Client: Which surface does this minibinder cover? The target is a Nif11 domain-containing protein from Marinilabiliaceae.

Target sequence: MSIGHALKFIHSFEADQELRKECNSCKSFPELLELLKSRDISFTPQEFEEAINGLRVKCQSYEQADYVNEIMMWFKMFMIERSN

Starting binder: MISKKEKRKLRKEMRKKIKKVFEKVKKSKLLTKEEKKIYSQALRKVLWRFFDSLSDNLEEEVPEMFKILKKIKKKLEELIKKKKKKNQ

A model of the two together, with the target as the first chain:
Amino acid sequence: MSIGHALKFIHSFEADQELRKECNSCKSFPELLELLKSRDISFTPQEFEEAINGLRVKCQSYEQADYVNEIMMWFKMFMIERSN
Amino acid sequence: MISKKEKRKLRKEMRKKIKKVFEKVKKSKLLTKEEKKIYSQALRKVLWRFFDSLSDNLEEEVPEMFKILKKIKKKLEELIKKKKKKNQ
């Protein structure tokens, strides 16, 4: 688990359409982490938020900033929707 | 036919509208946990179209996304209004 793993997730989610579809089908955060296990990715929601904050400071293009904001919203919606 | 800059502008406008409705859901003290789950799911489905359309189809998607978001917003506002009436 780490902020670095959360960064890896954020970049992989952008690059890999099949991963995005699989993530979108997960029914809980534990299920999402199990899916990500094969990619050697594990993070807490707090580590995700910290990774997002770091990326927002370091964004070098409008397209990158748009994506960062969109995945941030996706994750927050996912966490509410799939909360126990 | 729409420029890359114009597609980006439409994307940004739609994202801001989605965010505004989502903040209303998150911050509501009247919605139950289950109601927040339902509306968050509906909003995530609208947002998901950005990820499906990281390619060139955004101009065709935005009108439909806006239409769906408008329905979600209307239903949400009606629910909140109904709950305010009950709490009086």

Consultant: It covers a mostly helical face and the adjoining loops. The target offers acidic D66 and E70, a hydrophobic stretch including F13, Y67, W74, M77 and I80, and a polar edge around R20 and N24. The binder lays helices 1 and 2 across them. All structures and outcomes here come from computer prediction, with nothing measured in a lab. Each trial is compared with the parent sequence, the best design up to that point.

Client: What does R11S do to the binder?

Consultant: It is a large predicted loss. R11, on helix 1, forms a salt bridge with the target's E70. Serine is short and uncharged and only grazes E70, which probably explains the drop in this setting. The starting binder remains the parent sequence.

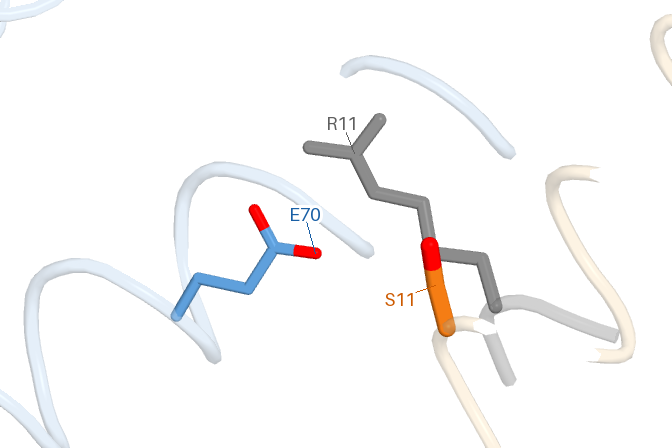
R11S beside target E70, with the old side chain gray, the new one orange and target residues blue. In every panel, a dashed line is a polar contact in that particular model; the text counts only contacts that most of the models share.

Client: What about R8A, K33F, K36R and F51S together?

Consultant: That set is computed to be unfavorable. F51, on helix 2, fills a pocket lined by the target's F13, R20, Y67, E70, I71 and W74, whereas serine only hydrogen-bonds to E70. A8 also lacks R8's salt bridge to target D66. Either change could contribute, and the set is dropped.

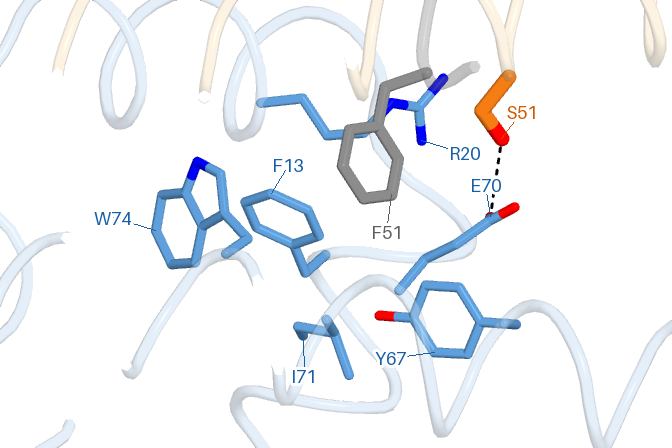
F51S with target F13, R20, Y67, E70, I71 and W74.

Client: And R8L, W48F and F51P?

Consultant: The variant is predicted to bind far more weakly and is discarded. It has no reliable placement, so its contacts can't be read. Proline may both distort helix 2 and vacate F51's pocket, but no swap is tested alone here.

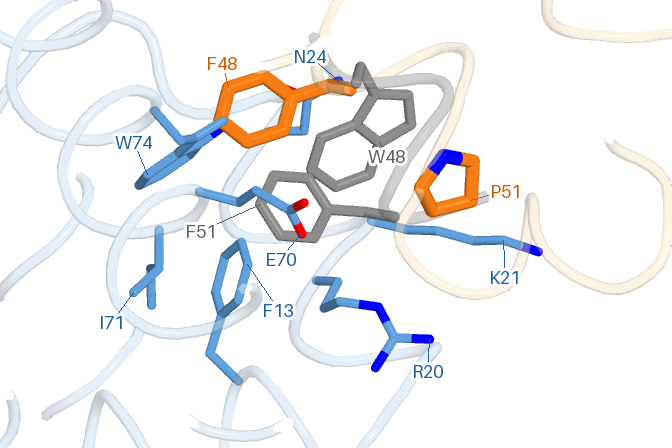
W48F and F51P, overlaid on the parent's pose, near target F13, R20, K21, N24 and W74.

Client: How does L43D fare alone?

Consultant: It is predicted to be very harmful, and the parent sequence stands. L43, on helix 2, rests against the target's M77. The model cannot place the variant with confidence, plausibly because burying a charge against methionine is costly.

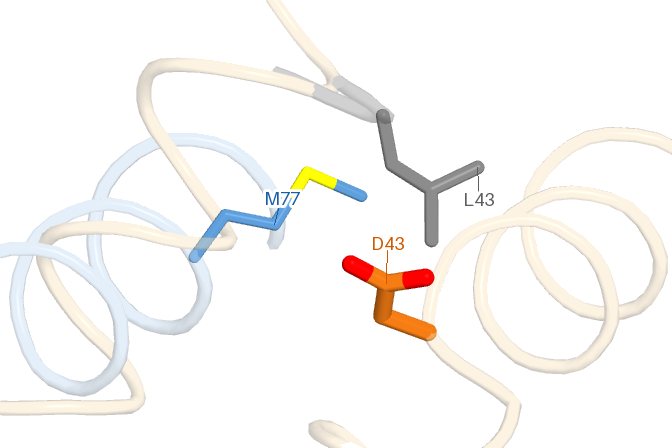
L43D, overlaid on the parent's pose, beside target M77.

Client: What comes of K33L, K37Q and W48F?

Consultant: A predicted gain, and this becomes the parent sequence. On helix 2, L33 trades lysine's hydrogen bond to the target's N84 backbone for contact with its I80 and R82. Q37 gives up lysine's grip on target E81 and S83, while F48 still meets target R20 and N24. The binder's R44 gains hydrogen bonds to the backbone of target C26 and M77. Helix 2 may sit better, though no single swap can take the credit.

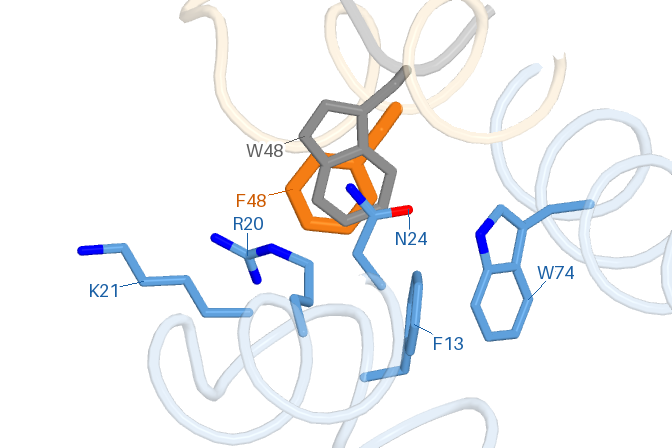
W48F with target F13, R20, K21, N24 and W74.

Client: From there, what about R15A, K29R and Q41R?

Consultant: They are predicted to be harmful and are not kept. Alanine removes R15's salt bridges from helix 1 to the target's D66 and E70. On helix 2, R41 loses glutamine's hydrogen bond to the target's S25 backbone and puts positive charge beside its K27. Both changes look costly.

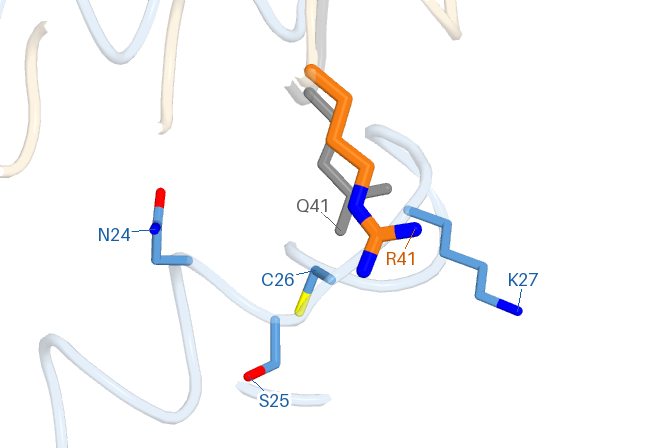
Q41R with target N24, S25, C26 and K27.

Client: And R15I with S28T and K29Q?

Consultant: This variant is predicted to bind more weakly, so nothing carries over. I15 still touches the target's E70 and M73 but cannot form salt bridges. In the binder's loop, T28 loses the backbone hydrogen bond to target S83. Hydrophobic contact may be a poor substitute for charge at position 15, although the loop change clouds that inference.

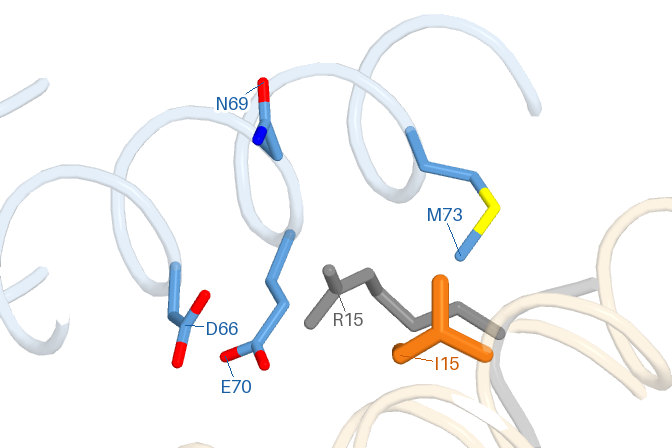
R15I with target D66, N69, E70 and M73.

Client: What does L43Q do?

Consultant: It is computed to be unfavorable and is set aside. Glutamine still reaches the target's M77, but the binder's R44 loses its hydrogen bond to that residue's backbone. Taken with L43D, this suggests that the spot prefers a nonpolar side chain and tolerates a neutral amide better than a charge.

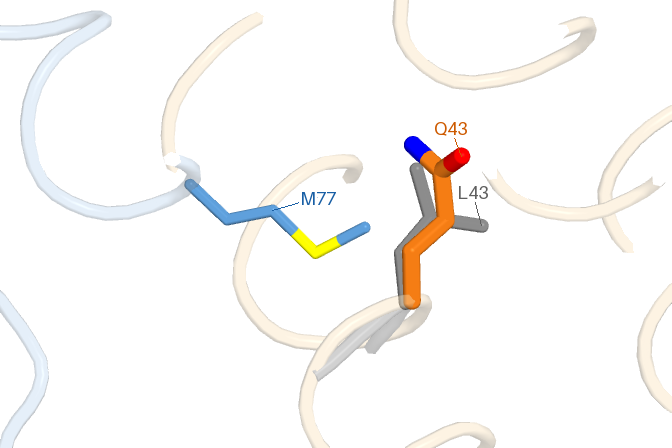
L43Q beside target M77.

Client: And R44F?

Consultant: That is a large predicted loss, leaving the parent sequence unchanged. R44 lies along the target's W74, M77 and F78 while hydrogen-bonding to the backbone of its C26 and M77. Phenylalanine touches target F13, N24 and W74 but cannot donate those bonds, and the binder's L43 loses contact with target M77. The site seems to need arginine's long stem and polar tip together.

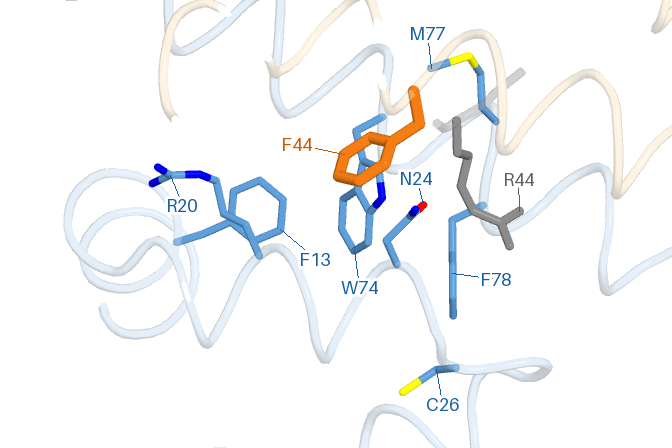
R44F with target F13, R20, N24, C26, W74, M77 and F78.

Client: How about R15V, L43S and R44Y?

Consultant: The combination is predicted to be very harmful and is dropped. No dependable complex emerges. It replaces R15's charge, L43's nonpolar surface and R44's hydrogen-bonding tip at once, so their separate costs are unknown.

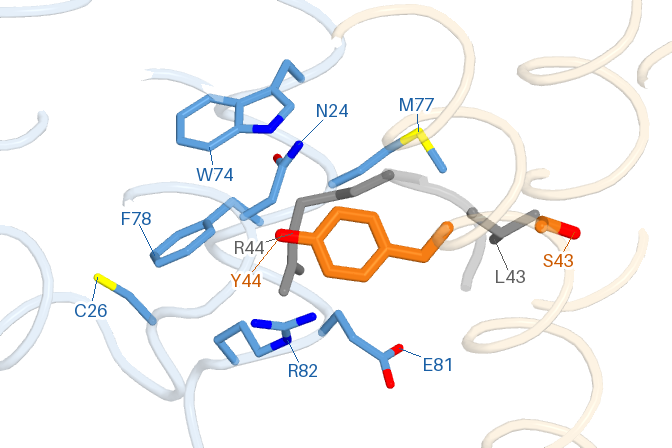
R44Y and L43S with target N24, C26, W74, M77, F78, E81 and R82.

Client: What happens with F22V, Q41L, K45A and F50L?

Consultant: Weaker binding is predicted, and the parent sequence stays. V22, on helix 1, still meets the target's M77 and I80, and L50 still meets its E70, but both are smaller than phenylalanine. L41 cannot make glutamine's hydrogen bond to target S25. Thinner packing and that missing bond may both count.

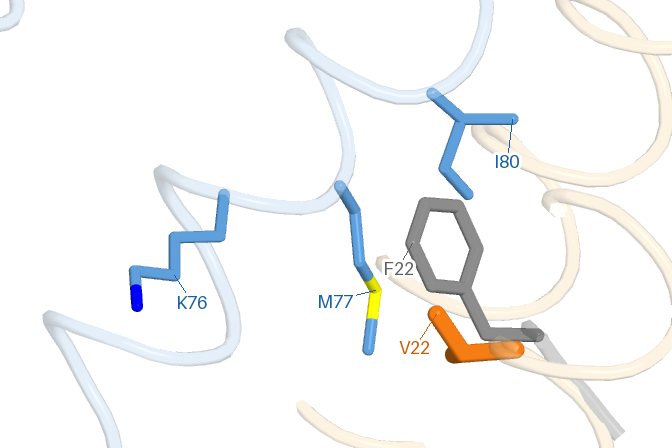
F22V with target K76, M77 and I80.

Client: And R8L, K26F, K36T and Q41M?

Consultant: They are computed to be strongly unfavorable and are not retained. L8 loses the salt bridge to the target's D66, T36 the hydrogen bond to its S83, and M41 the one to its S25. F26 gains contact with target I80, but that apparently cannot offset the polar links lost across the interface.

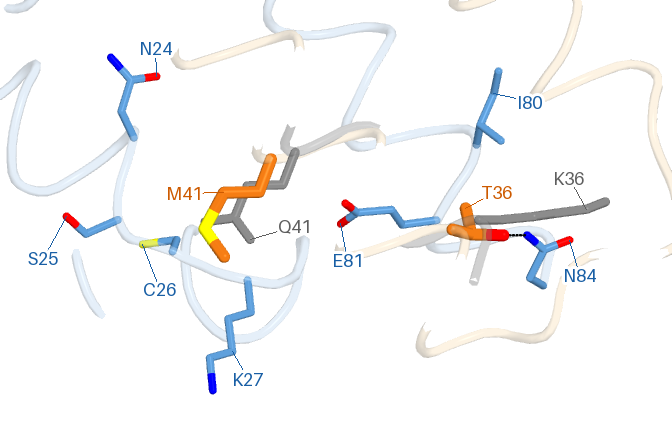
Q41M and K36T with target N24, S25, C26, K27, I80, E81 and N84.

Client: What about F22Y, K29E, R44S and F48M?

Consultant: The predicted loss is large, so these go no further. The binder's position is too uncertain to assign contacts. Serine is much too short to span R44's site, making it a reasonable suspect, but the other swaps could also matter.

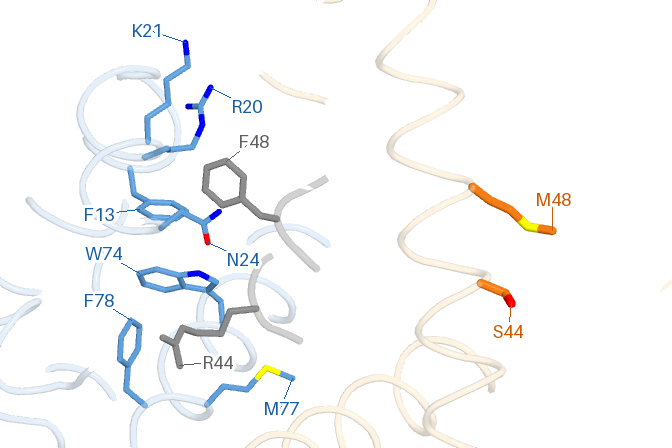
R44S and F48M, overlaid on the parent's pose, near target F13, R20, N24, W74, M77 and F78.

Client: How does R8H do?

Consultant: It is predicted to be helpful and joins the parent sequence. Near the start of helix 1, histidine keeps arginine's contacts with the target's Y62 and D66, replacing the salt bridge to D66 with a hydrogen bond. The binder's R11 now forms a salt bridge with that aspartate. A compact polar ring may fit here while leaving room for its neighbor.

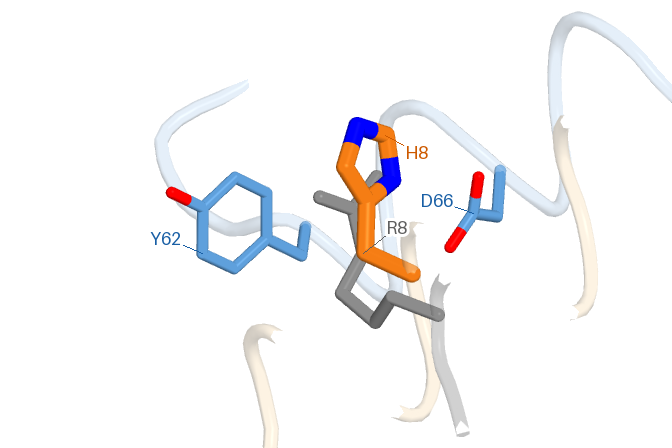
R8H with target Y62 and D66.

Client: Then R11S, K19S, I38D and F51H?

Consultant: The variant is predicted to bind more tightly and becomes the parent sequence. D38, on helix 2, makes a salt bridge with the target's K27, where isoleucine has no lasting contact. S11 and H51 hydrogen-bond to target E70, and S19, like lysine, only brushes target M73. The pocket around the target's F13, Y67, I71 and W74, formerly F51's, now holds the binder's F48. That may explain why F51 can go. R11S alone is a large predicted loss in the starting binder, so either its effect depends on context or the other swaps outweigh it.

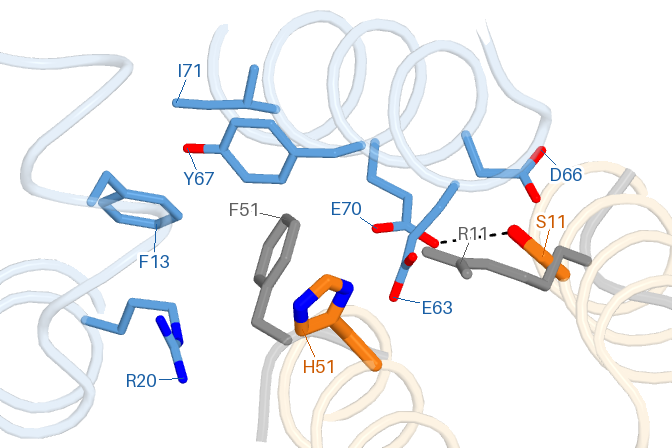
F51H and R11S with target F13, R20, E63, D66, Y67, E70 and I71.

Client: What follows from H8R, Q37E, F48K and H51W?

Consultant: They are predicted to be very harmful, and none is kept. The model finds no trustworthy arrangement. K48 would bring a charge to the largely hydrophobic pocket, near the target's positive R20, and tryptophan at 51 evidently doesn't rescue the set. That reading is tentative without contacts.

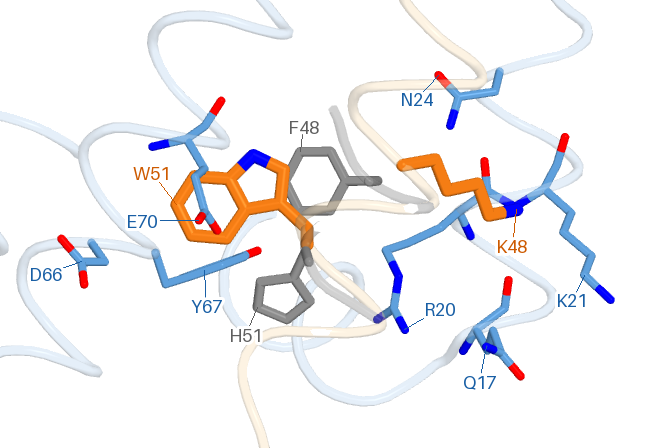
F48K and H51W, overlaid on the parent's pose, near target Q17, R20, K21, N24, D66, Y67 and E70.

Client: And F22Y, Q41F and F48N?

Consultant: Much weaker binding is predicted, so the parent sequence holds. N48 leaves the pocket and touches only the target's N24. F41 loses glutamine's hydrogen bonds to the backbone of target N24 and S25. Y22 adds a bond to the target's K76 backbone, but the vacated pocket probably outweighs it.

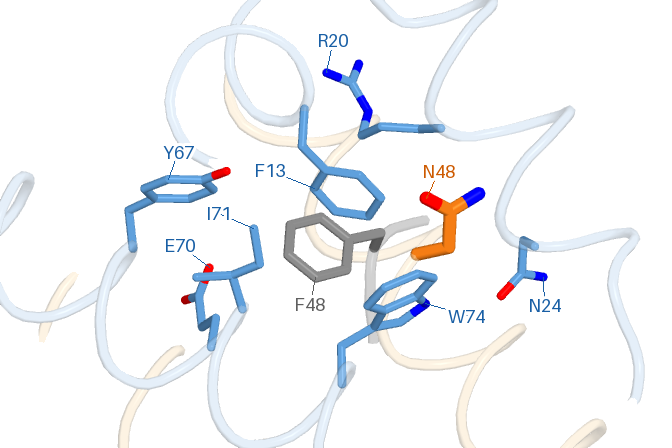
F48N with target F13, R20, N24, Y67, E70, I71 and W74.

Client: What does S40D do?

Consultant: It is computed to be unfavorable and is left out. S40, on helix 2, hydrogen-bonds to the target's M77 backbone. Aspartate cannot donate that bond and only skims target M77 and I80. The binder's loop also loses its backbone bonds to target S83, suggesting that the disturbance spreads.

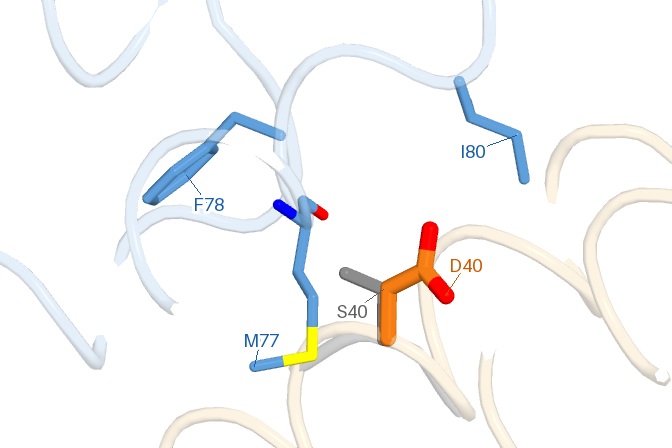
S40D with target M77, F78 and I80.

Client: And K12R, L31Q and S40L?

Consultant: Together they are a large predicted loss and are dropped. L40 leans against the target's M77 and I80 but lacks serine's hydrogen bond, and the binder's S28 and Q31 no longer bond to target S83. Position 12 makes no lasting target contact either way. A small donor at 40 seems to fit best, though L31Q may share the blame.

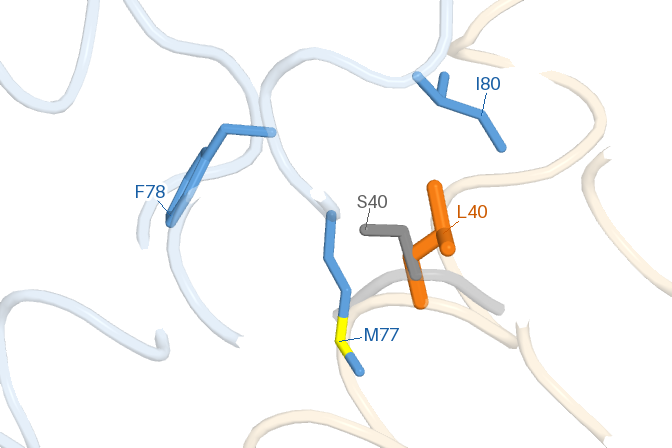
S40L with target M77, F78 and I80.

Client: Which design comes out best overall?

Consultant: The one carrying R8H, R11S, K19S, K33L, K37Q, I38D, W48F and F51H. It is predicted to bind far more tightly than the start, with a confidently modelled interface.

Final binder: MISKKEKHKLSKEMRKKISKVFEKVKKSKLLTLEEKQDYSQALRKVLFRFHDSLSDNLEEEVPEMFKILKKIKKKLEELIKKKKKKNQ

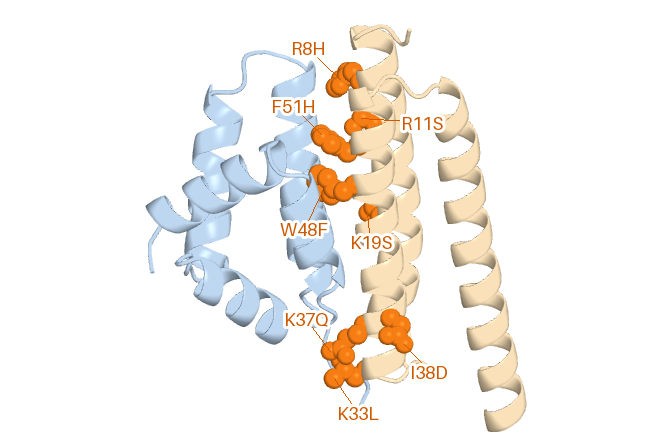
The whole final complex, with the target pale blue, the binder pale orange and side chains that differ from the start as orange spheres.

Client: So what does this target want from a binder?

Consultant: The predictions favor an aromatic ring, here the binder's F48, in the pocket formed by the target's F13, Y67, I71 and W74. Beside it, they favor arginine at binder position 44, lying along target W74 and bonding to the backbone of target C26. Around the target's M77 and I80, they favor nonpolar L43 and F22, with the small hydrogen-bond donor S40. Single swaps support the choices at 40, 43 and 44, while the pocket evidence comes from combinations.

The target's acidic D66 and E70 suit polar or positive partners: the binder's H8, S11, R15 and H51, of which only H8 is isolated as a predicted gain. At the edges, the model pairs binder D38 with target K27, binder Q41 with the backbone of target N24 and S25, and the binder's loop and K36 with target S83.

The predictions argue against leaving the pocket empty, putting aspartate at 40 or 43, or making 43 polar. They also disfavor trading the hydrogen-bonding side chains at 15, 41 and 44 for hydrophobic ones, most clearly at 44.